# Nanobody substitutions against an Acidimicrobiaceae single-stranded DNA-binding protein

The target is single-stranded DNA-binding protein from Acidimicrobiaceae.

Target sequence: MRSNTTTTMTAAMAASRQSRGESVNQVTLIGRLISSPDLRETPSGKHVTTVRIAVQAGYHSGFFDVVLWGQAAEFATRYLTKGRLVYVAGRLNSRQWHATDASTRRTVEIVANRLQALSRKSAPAAPAA

Starting nanobody, numbered sequentially along the chain: QVQLQESGGGLVQAGGSLRLSCAASGNNISTWTVGWYRQAPGKEREFVAGIAGGFIAYADSVKGRFTISRDNAKNTVYLQMNSLKPEDTAVYYCAAYKSGSKREYWGQGTQVTVSS

Here is the predicted structure of the unmutated complex.
């Protein structure tokens, strides 16, 4: 009866892939943080941080906002600082918002599911011993 | 409450390899952030590598040479150290941080000595 166990796991994996695989939304970037993360808490109590990365494009840089949620936000706040070179993988998220001049604006951000930081050499503050 | 124990340190020639282990007891740390730090004599403790799920960070001085990994079945985090240099000589510490908590848990440290 091993086929039932294998089929169940395969069906669960297929259902997960179908939910994500009806579209493809993947982004991978390498760039430098132009700001240090600042941990925020949403009204619902979830931790979040947004960092902006500069990605070199010839003589100009493109700037992309990277959103990190929960444990990822806490990780980034602990280990990332302005100037760090980072590899980021995630998905694009398109948001609308209203500017103070009443215009509708659109922002594209990356929601990260993977990040690998090239380090800063600063020591952590704790513990002092 | 969790206790962390580092192991795997020792004396090794330059260019050699060591694998450090940070074994946790008293609580499961599979969903925690774990970091490796090191302190050479007369220097401040410095960050080496960190892991939280799919999120990994390395210090510049070790990138490409060190790899952090996690075995949740053994409740253990590893630091594979390759191409070791005398500059890597230090006491290595692991630290663990539960999400949403300000509490930090530290191990006692393990000595790594790299001879030329």
């Amino acid at each position: 009866m091993r086929s039932n166990t294998t089929t169940t796991m395969t069906a669960a994996m297929a259902a997960s892939r179908q939910s994500r695989g009806e579209s493809v939304n993947q982004v991978t970037l390498i760039g430098r943080l132009i700001s240090s993360p600042d941990l925020r808490e949403t009204p619902s109590g979830k931790h979040v941080t947004t960092v902006r990365i500069a990605v070199q494009a010839g003589y100009h840089s493109g700037f992309f906002d990277v959103v990190l949620w929960g444990q990822a936000a806490e990780f980034a706040t602990r280990y990332l600082t302005k100037g760090r070179l980072v590899y980021v993988a995630g998905r694009l998220n398109s948001r609308q918002w209203h500017a103070t001049d009443a215009s509708t604006r659109r922002t594209v951000e990356i929601v990260a599911n993977r990040l690998q930081a090239l380090s800063r050499k600063s020591a952590p503050a704790a513990p002092a011993a | 409450q969790v206790q962390l124990q580092e192991s795997g340190g020792g004396l090794v020639q330059a260019g050699g390899s060591l694998r450090l282990s940070c074994a946790a007891s008293g609580n499961n740390i599979s969903t925690w952030t774990v970091g490796w730090y090191r302190q050479a004599p007369g220097k401040e403790r410095e960050f080496v590598a960190g892991i939280a799920g799919g999120f990994i960070a390395y210090a510049d001085s070790v990138k490409g040479r060190f790899t952090i990994s996690r075995d949740n079945a053994k409740n253990t985090v590893y630091l594979q150290m390759n191409s070791l240099k005398p500059e890597d000589t230090a006491v290595y510490y692991c630290a663990a941080y539960k999400s949403g908590s300000k509490r930090e848990y530290w191990g006692q440290g393990t000595q790594v000595t790299v001879s030329s």

All structures and binding outcomes here are computational predictions, and none has been measured.

## Gly53Lys

In the Gly53Lys mutant, the binder's predicted hold on the target is stronger. The lysine, in CDR2, only grazes target Gln71, as the glycine did. The new contacts come from Thr33 in CDR1, which now hydrogen-bonds to Gln71 and rests against Phe75 on the same target helix. The benefit may therefore be indirect, through better seating of the loops. This mutant becomes the incumbent, the design to beat.

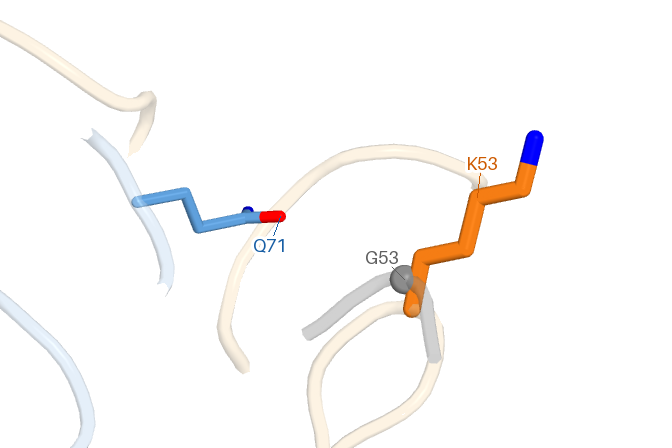
Gly53Lys beside target Gln71, with the old side chain in gray, the new one in orange and target residues in blue. Dashes in these pictures mark polar contacts in a single prediction; the discussion ignores those that don't recur across predictions.

## Gly54Leu, Phe55Tyr and Gly100Asp

Together, Gly54Leu, Phe55Tyr and Gly100Asp are a large setback for predicted binding, and the mutant cannot be placed reliably on the target. In the incumbent, Gly54 pairs backbone to backbone with target Leu115, Phe55 lies between the target's helix and strand, and the Gly100 backbone in CDR3 hydrogen-bonds to target Glu74. An aspartate might repel that glutamate, but the three effects cannot be separated.

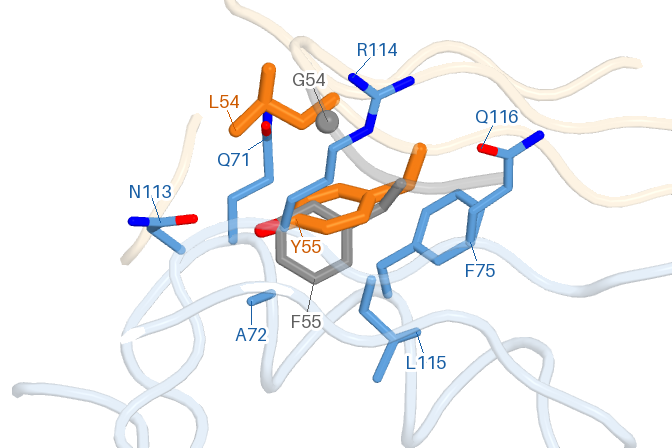
Phe55Tyr and Gly54Leu with target Gln71, Ala72, Phe75 and Asn113 through Gln116.

## Ser99His

The Ser99His mutant's computed affinity decreases. Ser99, in CDR3, hydrogen-bonds to both target Glu74 and the backbone of target Gln71. Histidine keeps the Glu74 bond and lies against Gly70 and Gln71, but loses the backbone bond. A short hydroxyl side chain seems to fit the start of this helix better than a ring.

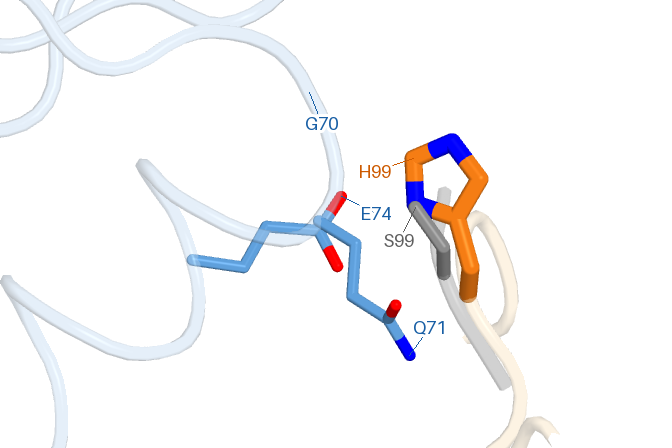
Ser99His with target Gly70, Gln71 and Glu74.

## Gly35Leu, Ala52Thr and Ser99Ala

With Gly35Leu, Ala52Thr and Ser99Ala, the modelled hold is far weaker, and no dependable complex emerges. In the incumbent, Gly35 in CDR1 sits at the edge of target Tyr79, and Ala52 in CDR2 lies against target Gln71 and Phe75. Larger residues could crowd the helix, while alanine at 99 removes a hydrogen-bonding hydroxyl. Any of these could contribute.

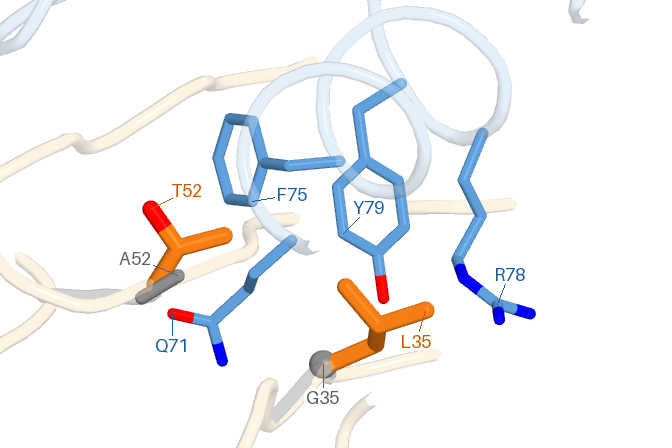
Ala52Thr and Gly35Leu, superposed on the incumbent's pose, with target Gln71, Phe75, Arg78 and Tyr79.

## Gly54Asn

Introduced into the incumbent, Gly54Asn is a setback for predicted binding. The asparagine only brushes target Asn113, Arg114 and Leu115, and the backbone pairing with Leu115 disappears at both binder position 54 and Ile56. Binder Phe55 also loses touch with target Leu68. Glycine probably allows a backbone conformation that aligns CDR2 with the target strand.

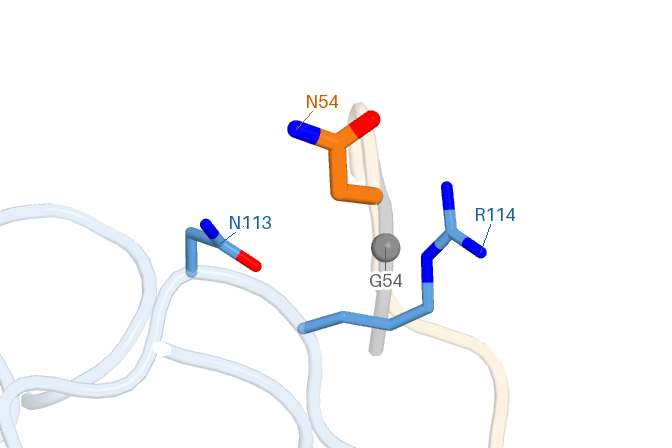
Gly54Asn with target Asn113 and Arg114.

## Thr33Trp, Ile56Phe and Ser99Arg

Computed affinity falls sharply with Thr33Trp, Ile56Phe and Ser99Arg, and the binding mode is uncertain. The incumbent's Thr33 and Ser99 are small residues that hydrogen-bond to the target helix, so tryptophan and arginine may be too bulky there. Ile56 bonds to target Leu115 and Ala117 through its backbone, which phenylalanine could in principle still do. No single substitution can be blamed.

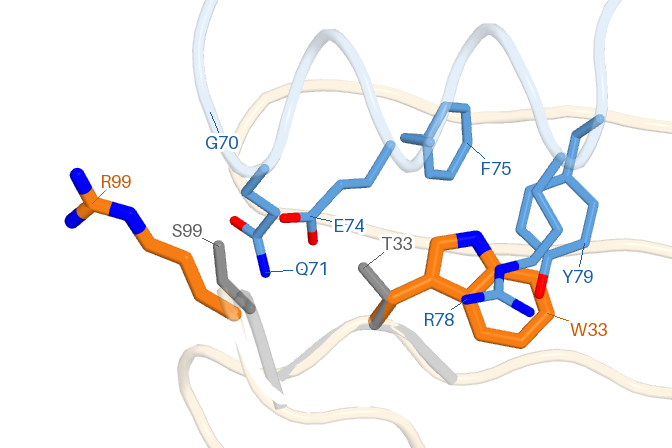
Ser99Arg and Thr33Trp, superposed on the incumbent's pose, with target Gly70, Gln71, Glu74, Phe75, Arg78 and Tyr79.

## Asn28Thr, Trp32Tyr and Gly54Asp

The mutant carrying Asn28Thr, Trp32Tyr and Gly54Asp has a much weaker predicted hold and no trustworthy placement. In the incumbent's CDR1, Asn28 makes no persistent target contact and Trp32 only skims target Gln71. Losing Gly54 is the natural suspect, given the asparagine result, though the other substitutions could reshape CDR1.

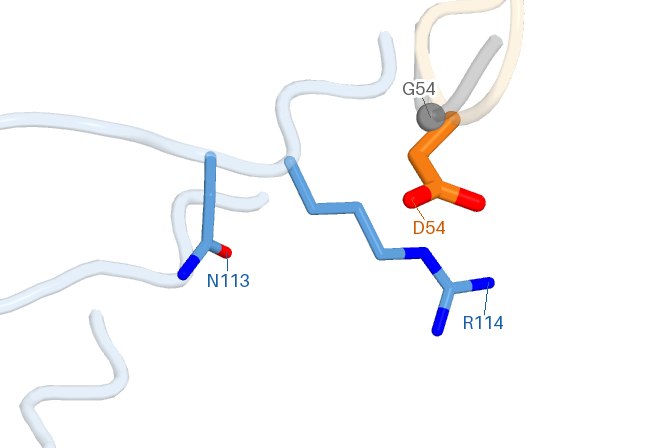
Gly54Asp with target Asn113 and Arg114.

## Gly54Tyr

Gly54Tyr is unfavorable for modelled binding. The tyrosine finds no lasting partner on the target. As with asparagine, binder residues 54 and 56 lose their backbone bonds to target Leu115, and binder Phe55 leaves target Leu68. The same losses from such different side chains point to a backbone requirement.

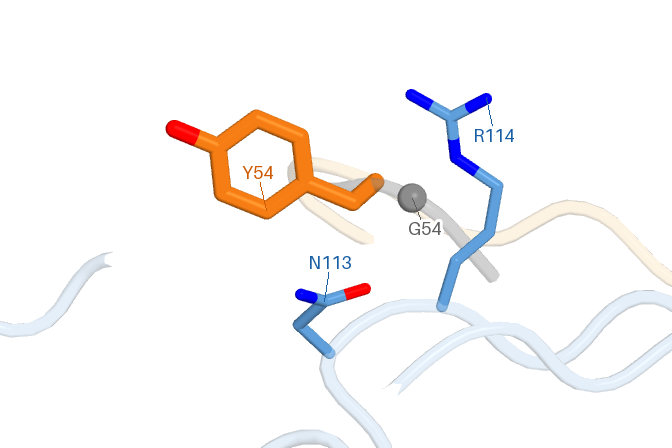
Gly54Tyr with target Asn113 and Arg114.

## Gly54Pro

The Gly54Pro mutant's predicted affinity drops. Proline makes only glancing contact with target Asn113 and Arg114, and the same Leu115 bonds and Leu68 contact vanish. Its ring restricts the backbone and removes the amide hydrogen, but asparagine and tyrosine keep that hydrogen and also lose ground. The common factor is more likely the loss of glycine's flexibility and small size.

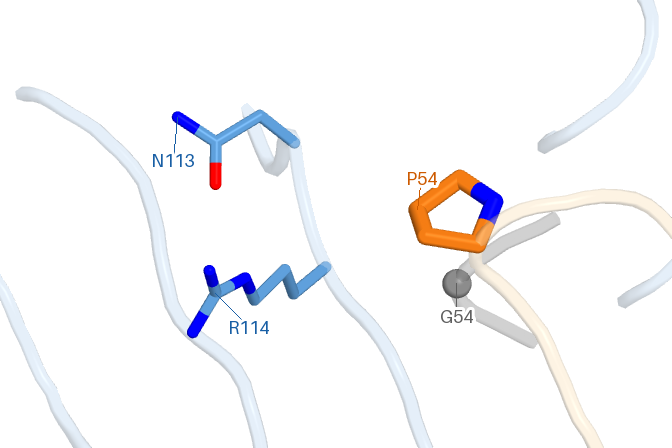
Gly54Pro with target Asn113 and Arg114.

## Ile51Pro

In the Ile51Pro mutant, the computed hold is far weaker, with no well-defined docking arrangement. Ile51 has only marginal contact with target Phe75, too little to explain this. It normally faces into the nanobody at the base of CDR2, so proline may distort the strand supporting the loop.

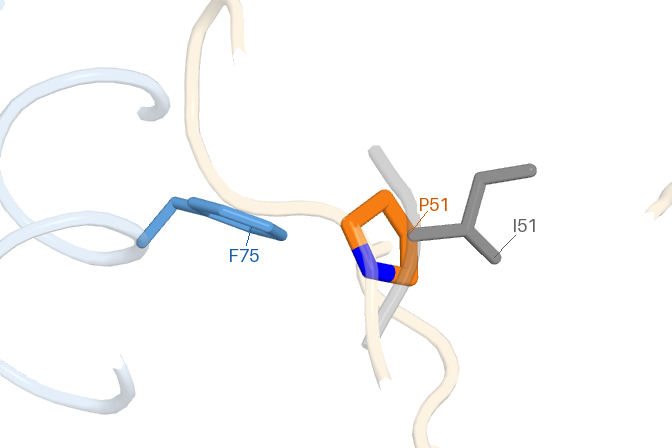
Ile51Pro, superposed on the incumbent's pose, with target Phe75.

## Phe55Tyr

On its own, Phe55Tyr is a setback for predicted binding. Tyrosine retains phenylalanine's contacts with target Ala72, Phe75, Asn113, Arg114 and Leu115, but not Leu68. Binder Gly54 and Ile56 lose their backbone bonds to Leu115, and binder Thr33 slips off Phe75. The added hydroxyl probably fits poorly in this largely hydrophobic pocket and displaces the loop.

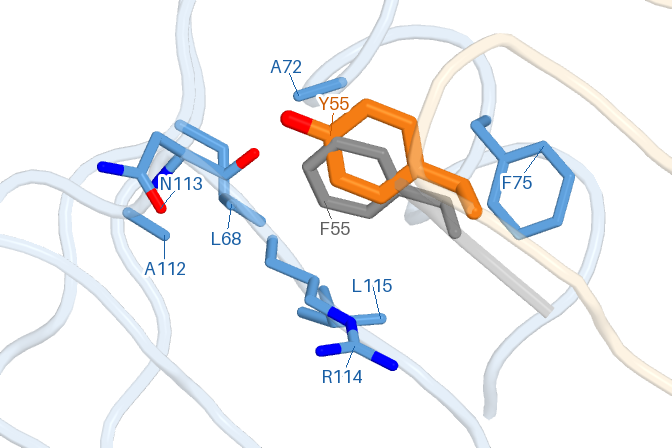
Phe55Tyr with target Leu68, Ala72, Phe75 and Ala112 through Leu115.

## Tyr97Phe

The Tyr97Phe mutant's computed affinity is essentially maintained. Either ring at this CDR3 position lies against target Arg78, a common arrangement for aromatics and arginine. The hydroxyl appears dispensable, but removing it offers no clear gain, so the incumbent keeps Tyr97.

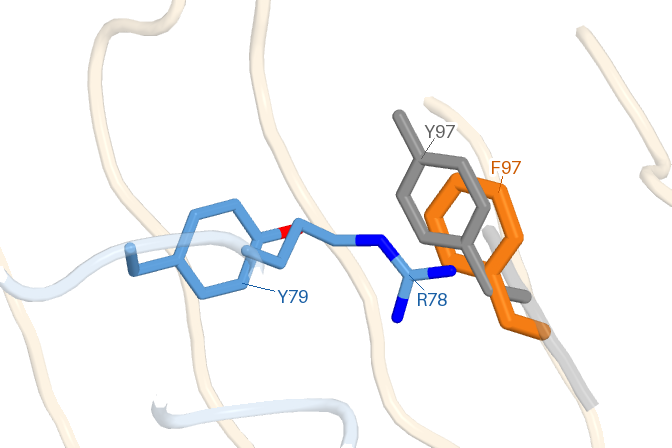
Tyr97Phe with target Arg78 and Tyr79.

## Ile51Leu, Tyr97Ala and Ser99Arg

With Ile51Leu, Tyr97Ala and Ser99Arg, the predicted hold is much weaker, and the complex cannot be modelled with confidence. Alanine removes the ring that meets target Arg78, arginine replaces the serine bonded to target Gln71 and Glu74, and leucine may alter the support for CDR2. Arginine might seem a good partner for Glu74, yet both mutants containing it fare badly, although neither isolates it.

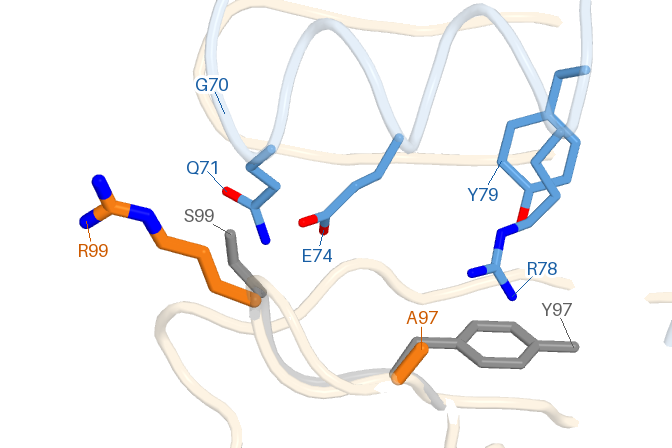
Ser99Arg and Tyr97Ala with target Gly70, Gln71, Glu74, Arg78 and Tyr79.

## Phe55Leu

Introduced into the incumbent, Phe55Leu is an improvement for predicted binding. Leucine keeps the hydrophobic contacts with target Ala72, Phe75 and Leu115 while giving up Leu68, Asn113 and Arg114. Unlike tyrosine, it leaves the neighboring backbone bonds intact. A compact nonpolar side chain may fit between helix and strand with less strain, and the Leu68 contact appears unnecessary. This mutant, carrying Lys53 and Leu55, becomes the incumbent.

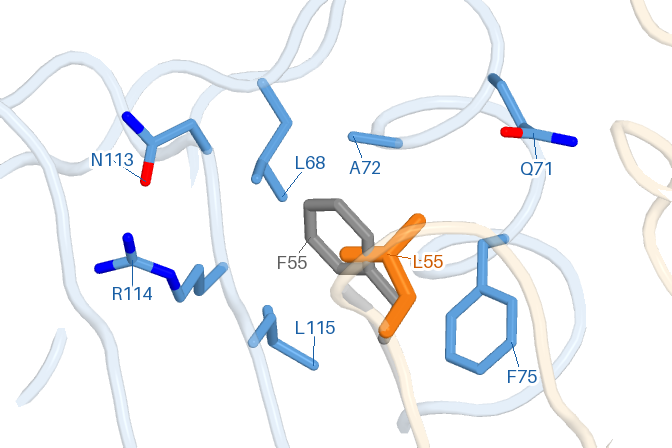
Phe55Leu with target Leu68, Gln71, Ala72, Phe75 and Asn113 through Leu115.

## Ile51Pro, Leu55Val and Ala57Gly

Modelled affinity decreases steeply with Ile51Pro, Leu55Val and Ala57Gly, leaving no credible bound arrangement. Valine shortens the side chain in the target pocket, and glycine removes the methyl group that Ala57 sets against target Phe75. Ile51Pro was already very damaging alone, however, so this says little about the other two.

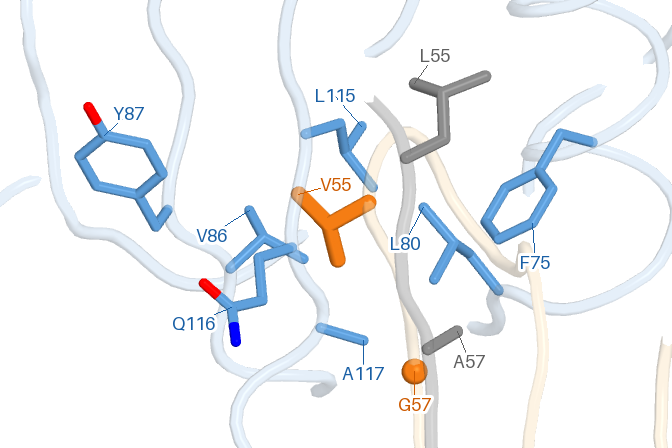
Leu55Val and Ala57Gly, superposed on the incumbent's pose, with target Phe75, Leu80, Val86, Tyr87 and Leu115 through Ala117.

## Thr33Ile

In the Thr33Ile mutant, the predicted hold is far weaker. Isoleucine touches target Gln71, Glu74, Phe75 and Tyr79, but cannot make threonine's hydrogen bond to Gln71. Gains elsewhere do not compensate: the binder's Lys53 backbone bonds to Gln71, and its Asp60 meets target Ser119 and bonds to the Arg120 backbone. The likely cost is replacing a small hydrogen-bonding group with a larger nonpolar one beside polar target residues.

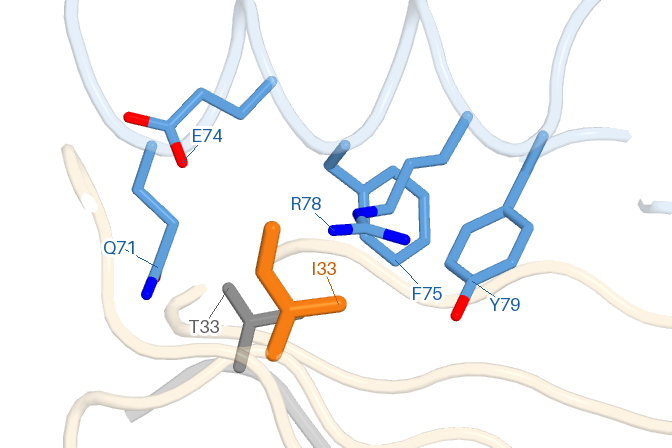
Thr33Ile with target Gln71, Glu74, Phe75, Arg78 and Tyr79.

## Ala52Gly, Ile56Tyr and Tyr58Ala

Together, Ala52Gly, Ile56Tyr and Tyr58Ala are a large improvement for computed binding. Within CDR2, Gly52 touches target Gln71 and Phe75 more lightly than alanine did. Tyr56 keeps isoleucine's backbone bonds to target Leu115 and Ala117 and its contact with Gln116, and Ala58 keeps the backbone bond to target Arg84. Binder Lys53 gains a backbone bond to Gln71, but it did so with Thr33Ile too. The contacts therefore do not explain the size of the gain, and no one substitution can take the credit. All three are carried forward.

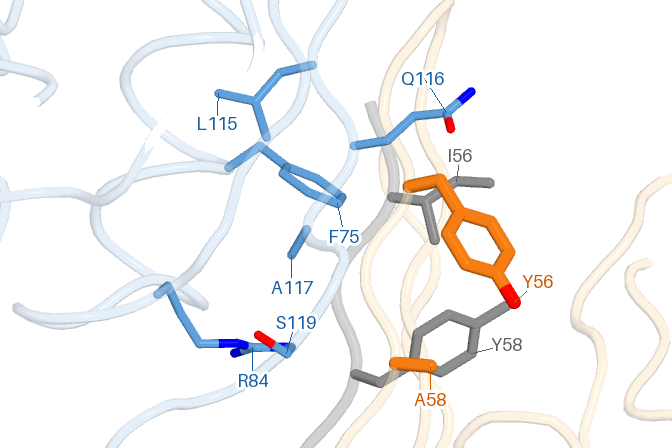
Ile56Tyr and Tyr58Ala with target Phe75, Arg84, Leu115, Gln116, Ala117 and Ser119.

## The final design

That last mutant is the best overall, with a confidently modelled interface and far better predicted binding than the starting nanobody. It carries Ala52Gly, Gly53Lys, Phe55Leu, Ile56Tyr and Tyr58Ala, all in CDR2.

Final sequence: QVQLQESGGGLVQAGGSLRLSCAASGNNISTWTVGWYRQAPGKEREFVAGIGKGLYAAADSVKGRFTISRDNAKNTVYLQMNSLKPEDTAVYYCAAYKSGSKREYWGQGTQVTVSS

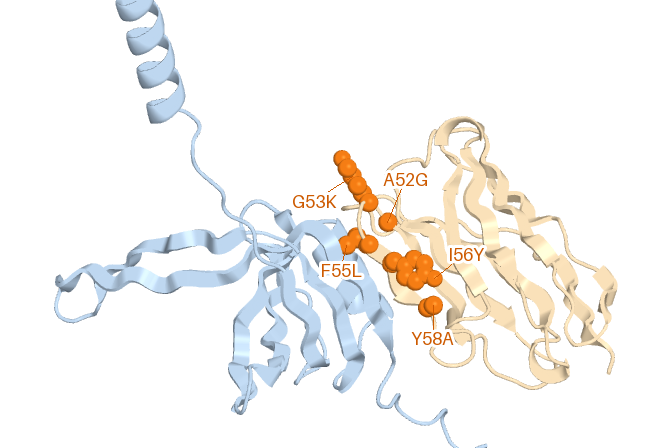
The final complex, with the target in pale blue, the binder in pale orange and side chains that differ from the start as orange spheres.

## What this target wants from a binder

The predictions favor a binder that pairs its backbone with the target strand at Leu115 and Ala117 while covering the helix from Gln71 to Tyr79. Along the strand, that means glycine at binder position 54 and a compact hydrophobe at 55, where leucine outranks phenylalanine and tyrosine trails both. Positions 56 and 58 hydrogen-bond through their backbones and accept other side chains, with Gly52, Tyr56 and Ala58 favored as a set. Lysine is preferred to glycine at 53, perhaps indirectly.

Against the helix, the predictions favor small hydroxyl residues: binder Thr33 for target Gln71, and binder Ser99 for Glu74 and the Gln71 backbone. Either tyrosine or phenylalanine at 97 serves for target Arg78. Binder Tyr37 and Phe47 cover target Tyr79, and binder Asp60 and Lys63 reach target Leu118 through Arg120, although these framework positions were never varied.

The models argue against replacing Gly54, putting proline at 51, adding a hydroxyl to the ring at 55, or trading the hydroxyls at 33 and 99 for bulkier groups. Touching more of this target is no advantage in these predictions when it costs a well-placed hydrogen bond.